# Substitutions in a nanobody designed against a bacterial DUF438 domain-containing protein

Target, a bacterial DUF438 domain-containing protein: MSEFIDNEGRIILPTGSLSVSELVSLLNTIPIEVTFVDAQDTVRYFSQAKDRVFTRTRAIIGRKVQQCHPPASVPLVQKILDDFRSGARDSAAFWITHKQKFVHIEYFALRNEQGGYLGTLEVTQDLTERKKLEGERRLDGP

Starting nanobody, numbered sequentially along the chain: QVQLQESGGGLVQPGGSLRLSCAASGTVDVSRGVGWYRQAPGKERELVASIFADGTIYYAESVEGRFTISRDNVKNTLYLQMNSLKPEDTAMYYCRDIRRGSWGQGTQVTVSS

Structure prediction before any mutation:
């Protein structure tokens, strides 16, 4: 038995546990698109969120993230990755209009408990409708 | 309660040297990811040098070859040896616990003729 998997096959986490099926459903249900790039700049995972802003296929898994960007963007991506690796910064955000949607993209440095660099998380959100919200809508509303 | 305290700053002529110290206490452990950062007037805070648990060290391009980061894990103290100082090195220097994001109060380094 792995110390990180219980007798029921659940992944043991600091605040609880999840089966693999629960984890997959969780990541695909959150209304964000995630991509994880490891410490060697290798794309390891992306979520299959419904109505994705950016199309992803499994063909990107195992490729260097620099190979997944247009040549003009590579120096900017490389600078972000270098800054995350060294500790110069911990996140970077930008937003664009893409196919008439307001798209917010944020990169995060992921670190272990010793501060060592584990990789980069990309979080992409379509905020077109959410940025229009005003006031309140409570659970007891219509 | 201060868990990171920098010292060793001062006024120095171009070409001179200074050694900064950062005494860590409480939950801050210099054997993990720690670093020196600086902020010059009117500029953003920038990384100067960092050192991680596996011993990997990074330097900003502007200081490489002139500055040396080191630590004493027994004394829980981080150091920055600054040689061949230039006016461009004038800044408030901070130490930082990279994992937790906590900062010291800073020590001023001024390089002027």

All structures and binding effects described here are computed predictions, not experimental findings.

## Trial 1: p.Phe52Ala and p.Arg96His

With p.Phe52Ala and p.Arg96His introduced, predicted affinity falls far below that of the starting design, our first running best. In that design, the binder's Phe52 (CDR2) lies against target Ser86 and Gly115, and its Arg96 (CDR3) forms a salt bridge with target Asp90. Alanine removes the ring, and histidine is shorter than arginine and usually uncharged. The variant cannot be placed reliably, and either loss could be responsible.

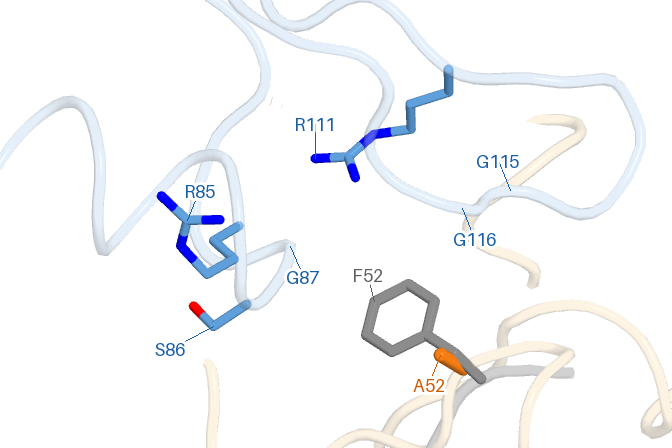
The p.Phe52Ala site near target Ser86 and Gly115, overlaid on the earlier pose, with the old side chain gray, the new one orange and target residues blue. Each close-up shows one of several predicted models, with close polar atoms joined by dashes; only those that persist from model to model count as bonds in the text.

## Trial 2: p.Arg96Glu

The p.Arg96Glu mutant is expected to bind the target far less avidly than the running best. Its position on the target is uncertain, but the chemistry suggests a cause: glutamate replaces the positive partner of target Asp90 with another negative charge, likely turning attraction into repulsion.

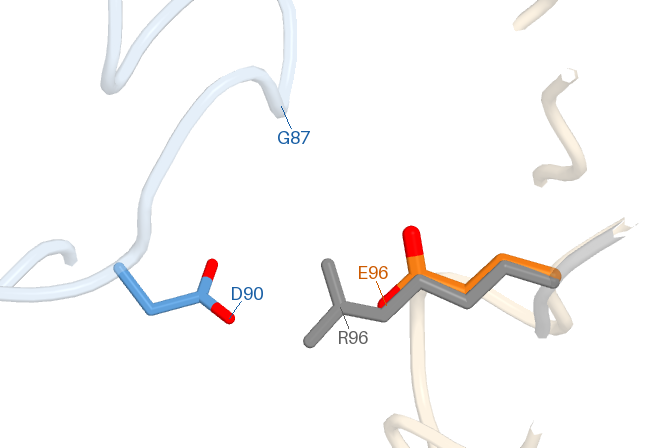
The p.Arg96Glu substitution on the earlier pose, with target Gly87 and Asp90.

## Trial 3: p.Ser50Gly

The p.Ser50Gly variant is predicted to show much weaker binding than the running best. The binder's Ser50, in CDR2, hydrogen-bonds to the backbone of Ser86, a helical residue of the target. Glycine has no hydroxyl to offer and makes the chain more flexible. Either effect might explain why no convincing complex emerges.

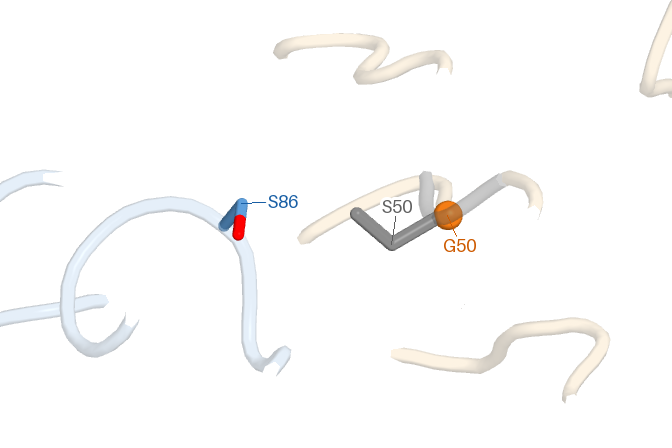
The p.Ser50Gly substitution beside target Ser86, shown on the earlier pose.

## Trial 4: p.Phe52Tyr and p.Arg96Gly

With p.Phe52Tyr and p.Arg96Gly introduced, modelled affinity drops steeply, and the binding geometry is unresolved. Tyrosine keeps a ring for target Ser86 and Gly115, whereas glycine cannot pair with target Asp90. The missing salt bridge could explain the result, so we cannot tell whether position 52 tolerates tyrosine.

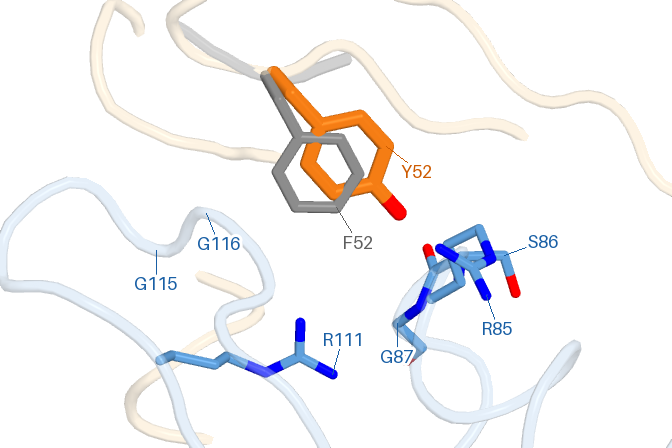
The p.Phe52Tyr substitution overlaid on the earlier pose, near target Ser86, Gly87 and Gly115.

## Trial 5: p.Phe52Asn

The p.Phe52Asn mutant should, by prediction, bind much less avidly than the running best. Here position 52 changes alone, and that is enough to leave the model without a dependable placement. Target Ser86 and Gly115 are small residues that a flat ring can cover well, and the shorter, polar asparagine probably cannot span them.

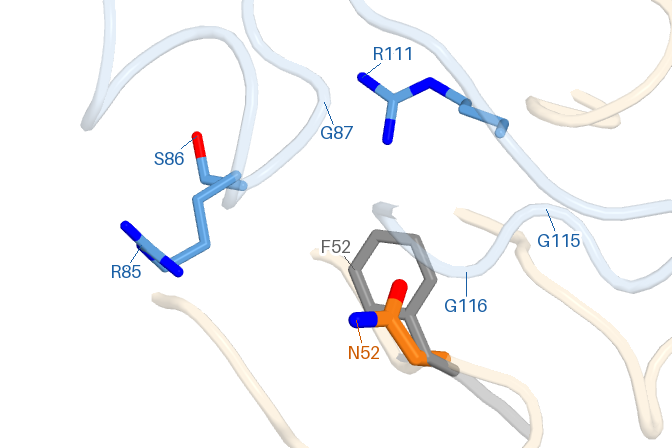
The p.Phe52Asn substitution on the earlier pose, with target Ser86, Arg111 and Gly115.

## Trial 6: p.Gly33Gln and p.Phe52Gln

The variant with p.Gly33Gln and p.Phe52Gln is expected to show far weaker binding than the running best. The binder's Gly33, in CDR1, makes a backbone-to-backbone hydrogen bond with Gln114 in a target loop. Glutamine may crowd that close approach, while position 52 again loses its ring. No trustworthy pose results, and the two effects cannot be separated.

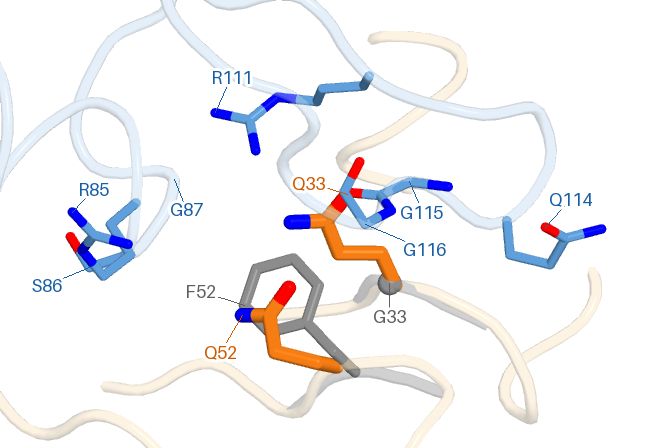
The p.Gly33Gln and p.Phe52Gln substitutions on the earlier pose, near target Ser86, Gln114 and Gly115.

## Trial 7: p.Gly33Ile and p.Tyr58Arg

With p.Gly33Ile and p.Tyr58Arg introduced, computed affinity falls sharply. The binder's Tyr58, in CDR2, rests against the target's helical Arg85 and Ser86. Arginine there would bring like charges together, and a branched isoleucine at position 33 may not fit beside target Gln114. Both explanations are tentative, since the variant's placement is unreliable.

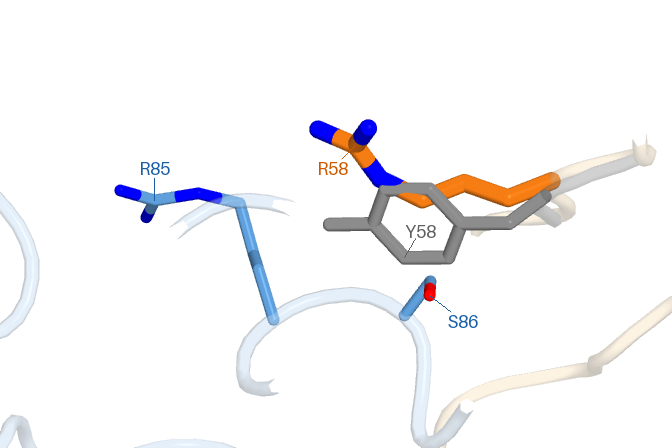
The p.Tyr58Arg substitution on the earlier pose, facing target Arg85 and Ser86.

## Trial 8: p.Arg32Tyr and p.Arg96Asn

The mutant carrying p.Arg32Tyr and p.Arg96Asn is predicted to bind far less avidly than the running best, and its pose is doubtful. Tyrosine puts a rigid ring where the flexible Arg32 of CDR1 touches target Gln114. Neutral asparagine cannot maintain the salt bridge to target Asp90, a loss that might suffice whatever the tyrosine does.

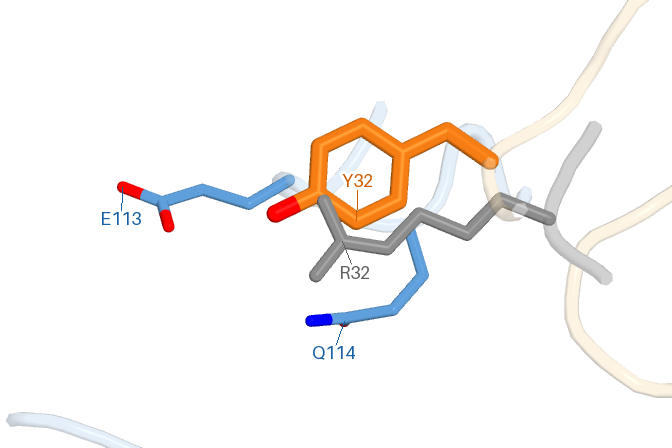
The p.Arg32Tyr substitution with target Glu113 and Gln114.

## Trial 9: p.Phe52Ser

The p.Phe52Ser variant shows much weaker predicted binding than the running best. As with asparagine, a small polar residue replaces the ring that covers target Ser86 and Gly115, and the model finds no credible arrangement. These two single substitutions suggest that the site needs a broad, nonpolar surface.

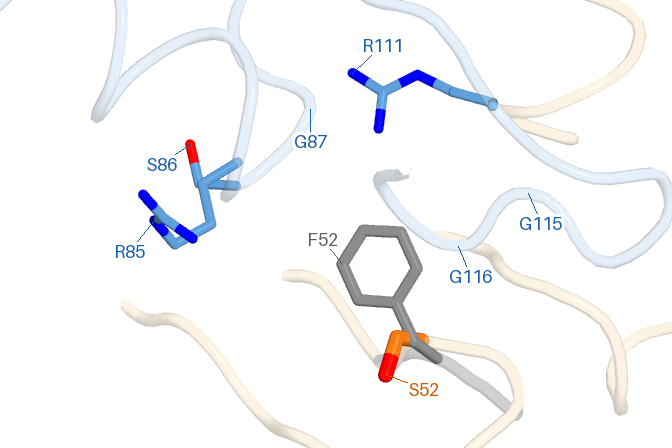
The p.Phe52Ser substitution laid onto the earlier pose, near target Ser86 and Gly115.

## Trial 10: p.Tyr58Phe

With p.Tyr58Phe introduced, predicted affinity rises, and this variant becomes the running best. Phenylalanine keeps the contacts with target Arg85 and Ser86. Elsewhere, the binder's framework Tyr37, already hydrogen-bonded to the backbone of target Gly87, now also nestles against that residue. The hydroxyl of Tyr58 has no evident hydrogen-bond partner on the target, so removing it may allow a snugger fit.

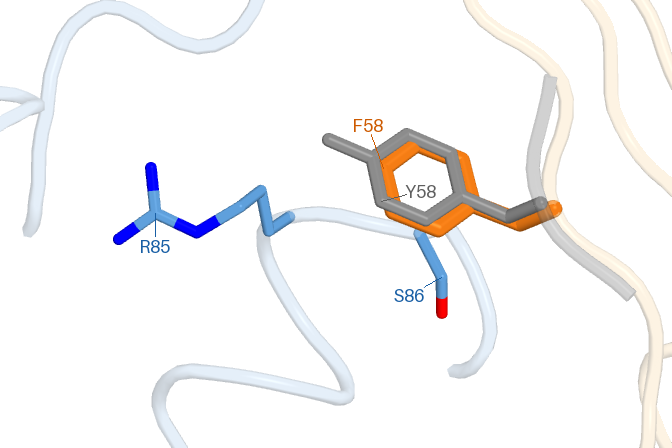
The p.Tyr58Phe substitution beside target Arg85 and Ser86.

## Trial 11: p.Arg32Tyr and p.Ser50Lys

Carrying p.Arg32Tyr and p.Ser50Lys, this mutant is expected to bind much less avidly than the new running best. Lysine is probably too long to reproduce the binder's hydrogen bond from Ser50 to the backbone of target Ser86. No reliable complex is obtained, and the effect of tyrosine near target Gln114 is again obscured by a second change.

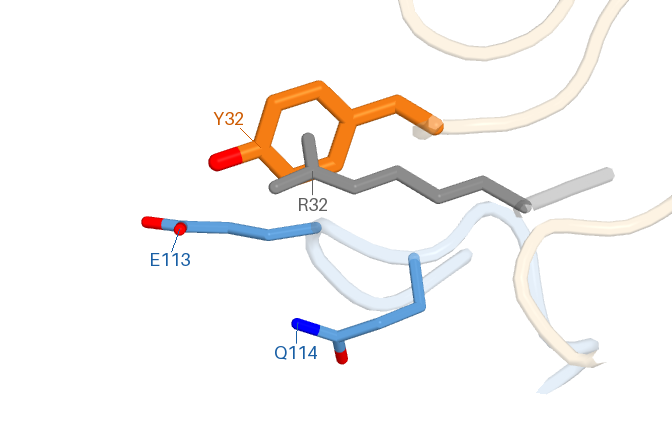
The p.Arg32Tyr substitution next to target Glu113 and Gln114.

## Trial 12: p.Phe58Ser

The p.Phe58Ser variant is predicted to show far weaker binding than the running best. Serine still touches target Ser86 but no longer reaches Arg85. The binder's Arg99, in CDR3, also loses its hydrogen bond to the backbone of target Asn112. The ring may therefore help seat the whole nanobody, beyond making its own contacts.

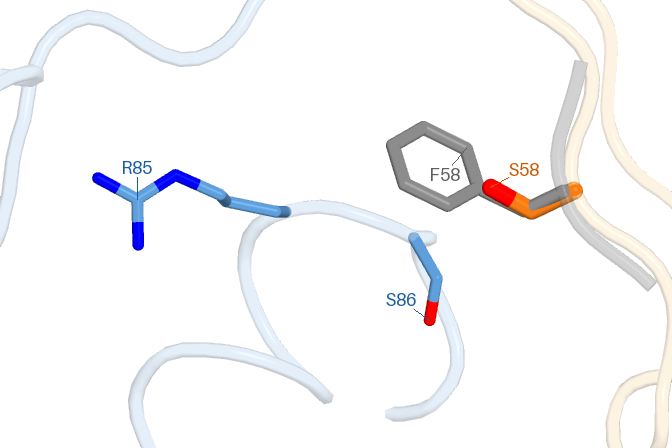
The p.Phe58Ser substitution with target Arg85 and Ser86.

## Trial 13: p.Arg32Lys and p.Gly33Ala

With p.Arg32Lys and p.Gly33Ala introduced, modelled affinity increases, and both join Phe58 in the running best. Lys32 preserves the positive charge and the contact with target Gln114. Position 33 gives up its backbone hydrogen bond to Gln114 and instead touches target Gly115, which the binder's Phe52 no longer contacts.

The binder's Arg99 shifts its hydrogen bond from the backbone of target Asn112 to that of Glu113, and gains contact with Gln114. The target loop seems to settle into a different fit, though neither substitution can be credited alone.

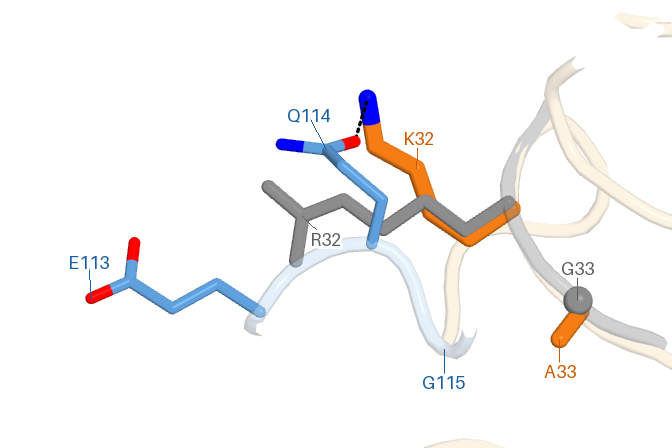
The p.Arg32Lys and p.Gly33Ala substitutions beside target Glu113, Gln114 and Gly115.

## Trial 14: p.Ser50Leu and p.Phe58Tyr

The p.Ser50Leu and p.Phe58Tyr double mutant is predicted to bind far less avidly than the running best, and it cannot be positioned with confidence. Leucine adds bulk and has no hydroxyl for the backbone of target Ser86. Tyr58 is compatible with a defined complex in the starting design, so leucine is the likelier cause, although the reversion may contribute.

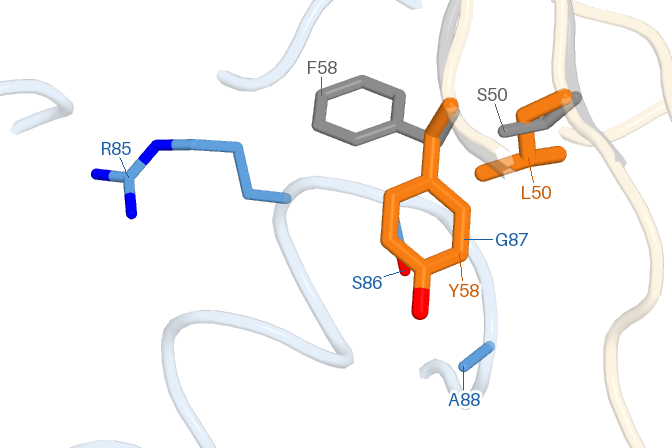
The p.Ser50Leu and p.Phe58Tyr substitutions on the earlier pose, near target Arg85, Ser86 and Ala88.

## Trial 15: p.Phe58Val

The p.Phe58Val variant is expected to show weaker binding than the running best. Like serine, valine keeps the contact with target Ser86 and loses the one with Arg85. Being nonpolar is apparently not enough here. The side chain also seems to need the reach of a ring, whose face suits an arginine neighbor.

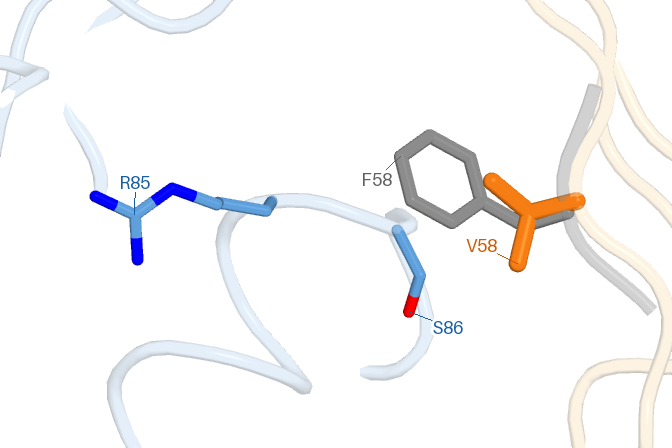
The p.Phe58Val substitution next to target Arg85 and Ser86.

## Trial 16: p.Ser50Tyr and p.Phe58Tyr

With p.Ser50Tyr and p.Phe58Tyr introduced, computed affinity falls greatly, and the pose becomes uncertain. Tyr50 has a hydroxyl, but probably holds it too far out to replace serine's bond to the backbone of target Ser86. The accompanying reversion at position 58 again prevents a clean attribution.

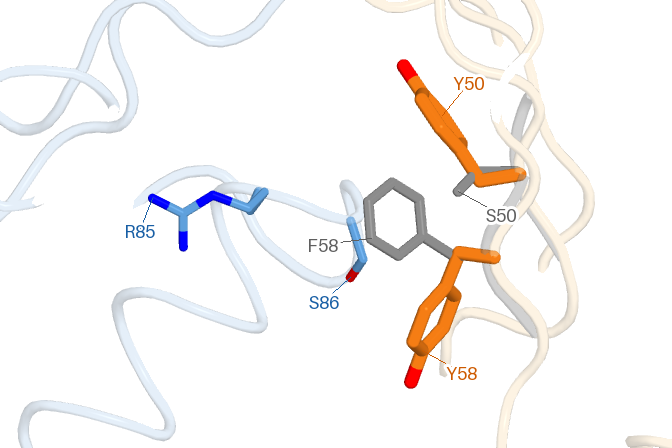
The p.Ser50Tyr and p.Phe58Tyr substitutions on the earlier pose, with target Arg85 and Ser86.

## Trial 17: p.Ala33Tyr and p.Arg99Asn

The mutant with p.Ala33Tyr and p.Arg99Asn is predicted to bind much less avidly than the running best. Tyrosine may be too large for the space where the binder's Ala33 meets target Gly115. Asparagine lacks the length with which Arg99 lies along target Glu113, Gln114 and Gly115 and bonds to the Glu113 backbone. Without a dependable structure, either change remains suspect.

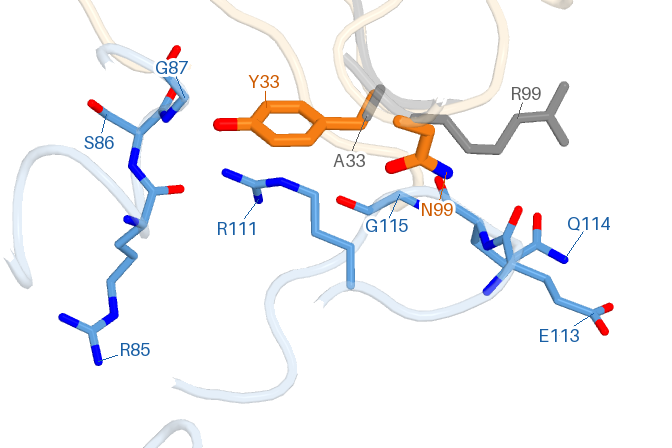
The p.Ala33Tyr and p.Arg99Asn substitutions on the earlier pose, near target Glu113, Gln114 and Gly115.

## The final design

The best design comes from trial 13 and carries p.Arg32Lys, p.Gly33Ala and p.Tyr58Phe. It is predicted to bind far better than the starting nanobody, although its modelled interface is only moderately certain.

Final sequence: QVQLQESGGGLVQPGGSLRLSCAASGTVDVSKAVGWYRQAPGKERELVASIFADGTIFYAESVEGRFTISRDNVKNTLYLQMNSLKPEDTAMYYCRDIRRGSWGQGTQVTVSS

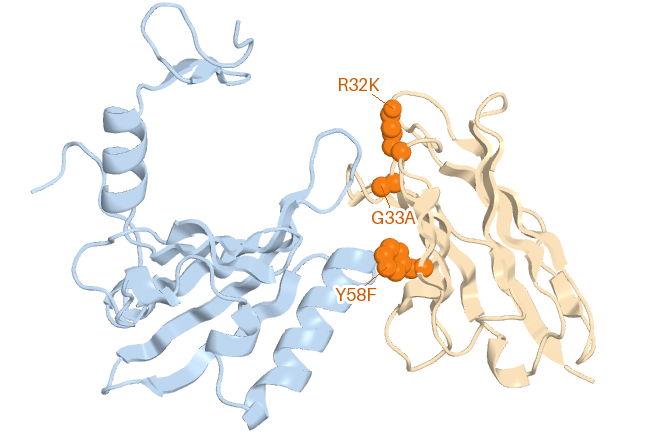
The whole final complex, with the target pale blue, the binder pale orange and the side chains that differ from the start as orange spheres.

## What this target wants from a binder

Around the target's helical Arg85 and Ser86, the predictions favor phenylalanine at binder positions 52 and 58, with serine's small hydroxyl at position 50 bonding to the target backbone. Target Asp90 calls for a positive partner, supplied by the binder's Arg96. Single substitutions support all four preferences.

Along the target loop from Glu113 to Gly115, the predictions favor Lys32 with a small Ala33, and the binder's long Arg99 lies alongside. This evidence is less direct, because these positions change only in pairs. Binder residues Tyr37, Leu47 and Ile98 also contribute, meeting target Gly87, Ser86 and Ala88, and Arg111, respectively, but they remain untested.

The predictions argue against shrinking either ring, removing the serine hydroxyl or reversing the charge at position 96, and more tentatively against bulky residues at positions 33 and 50. They favor conservative changes that refine the fit while preserving the rings and the salt bridge.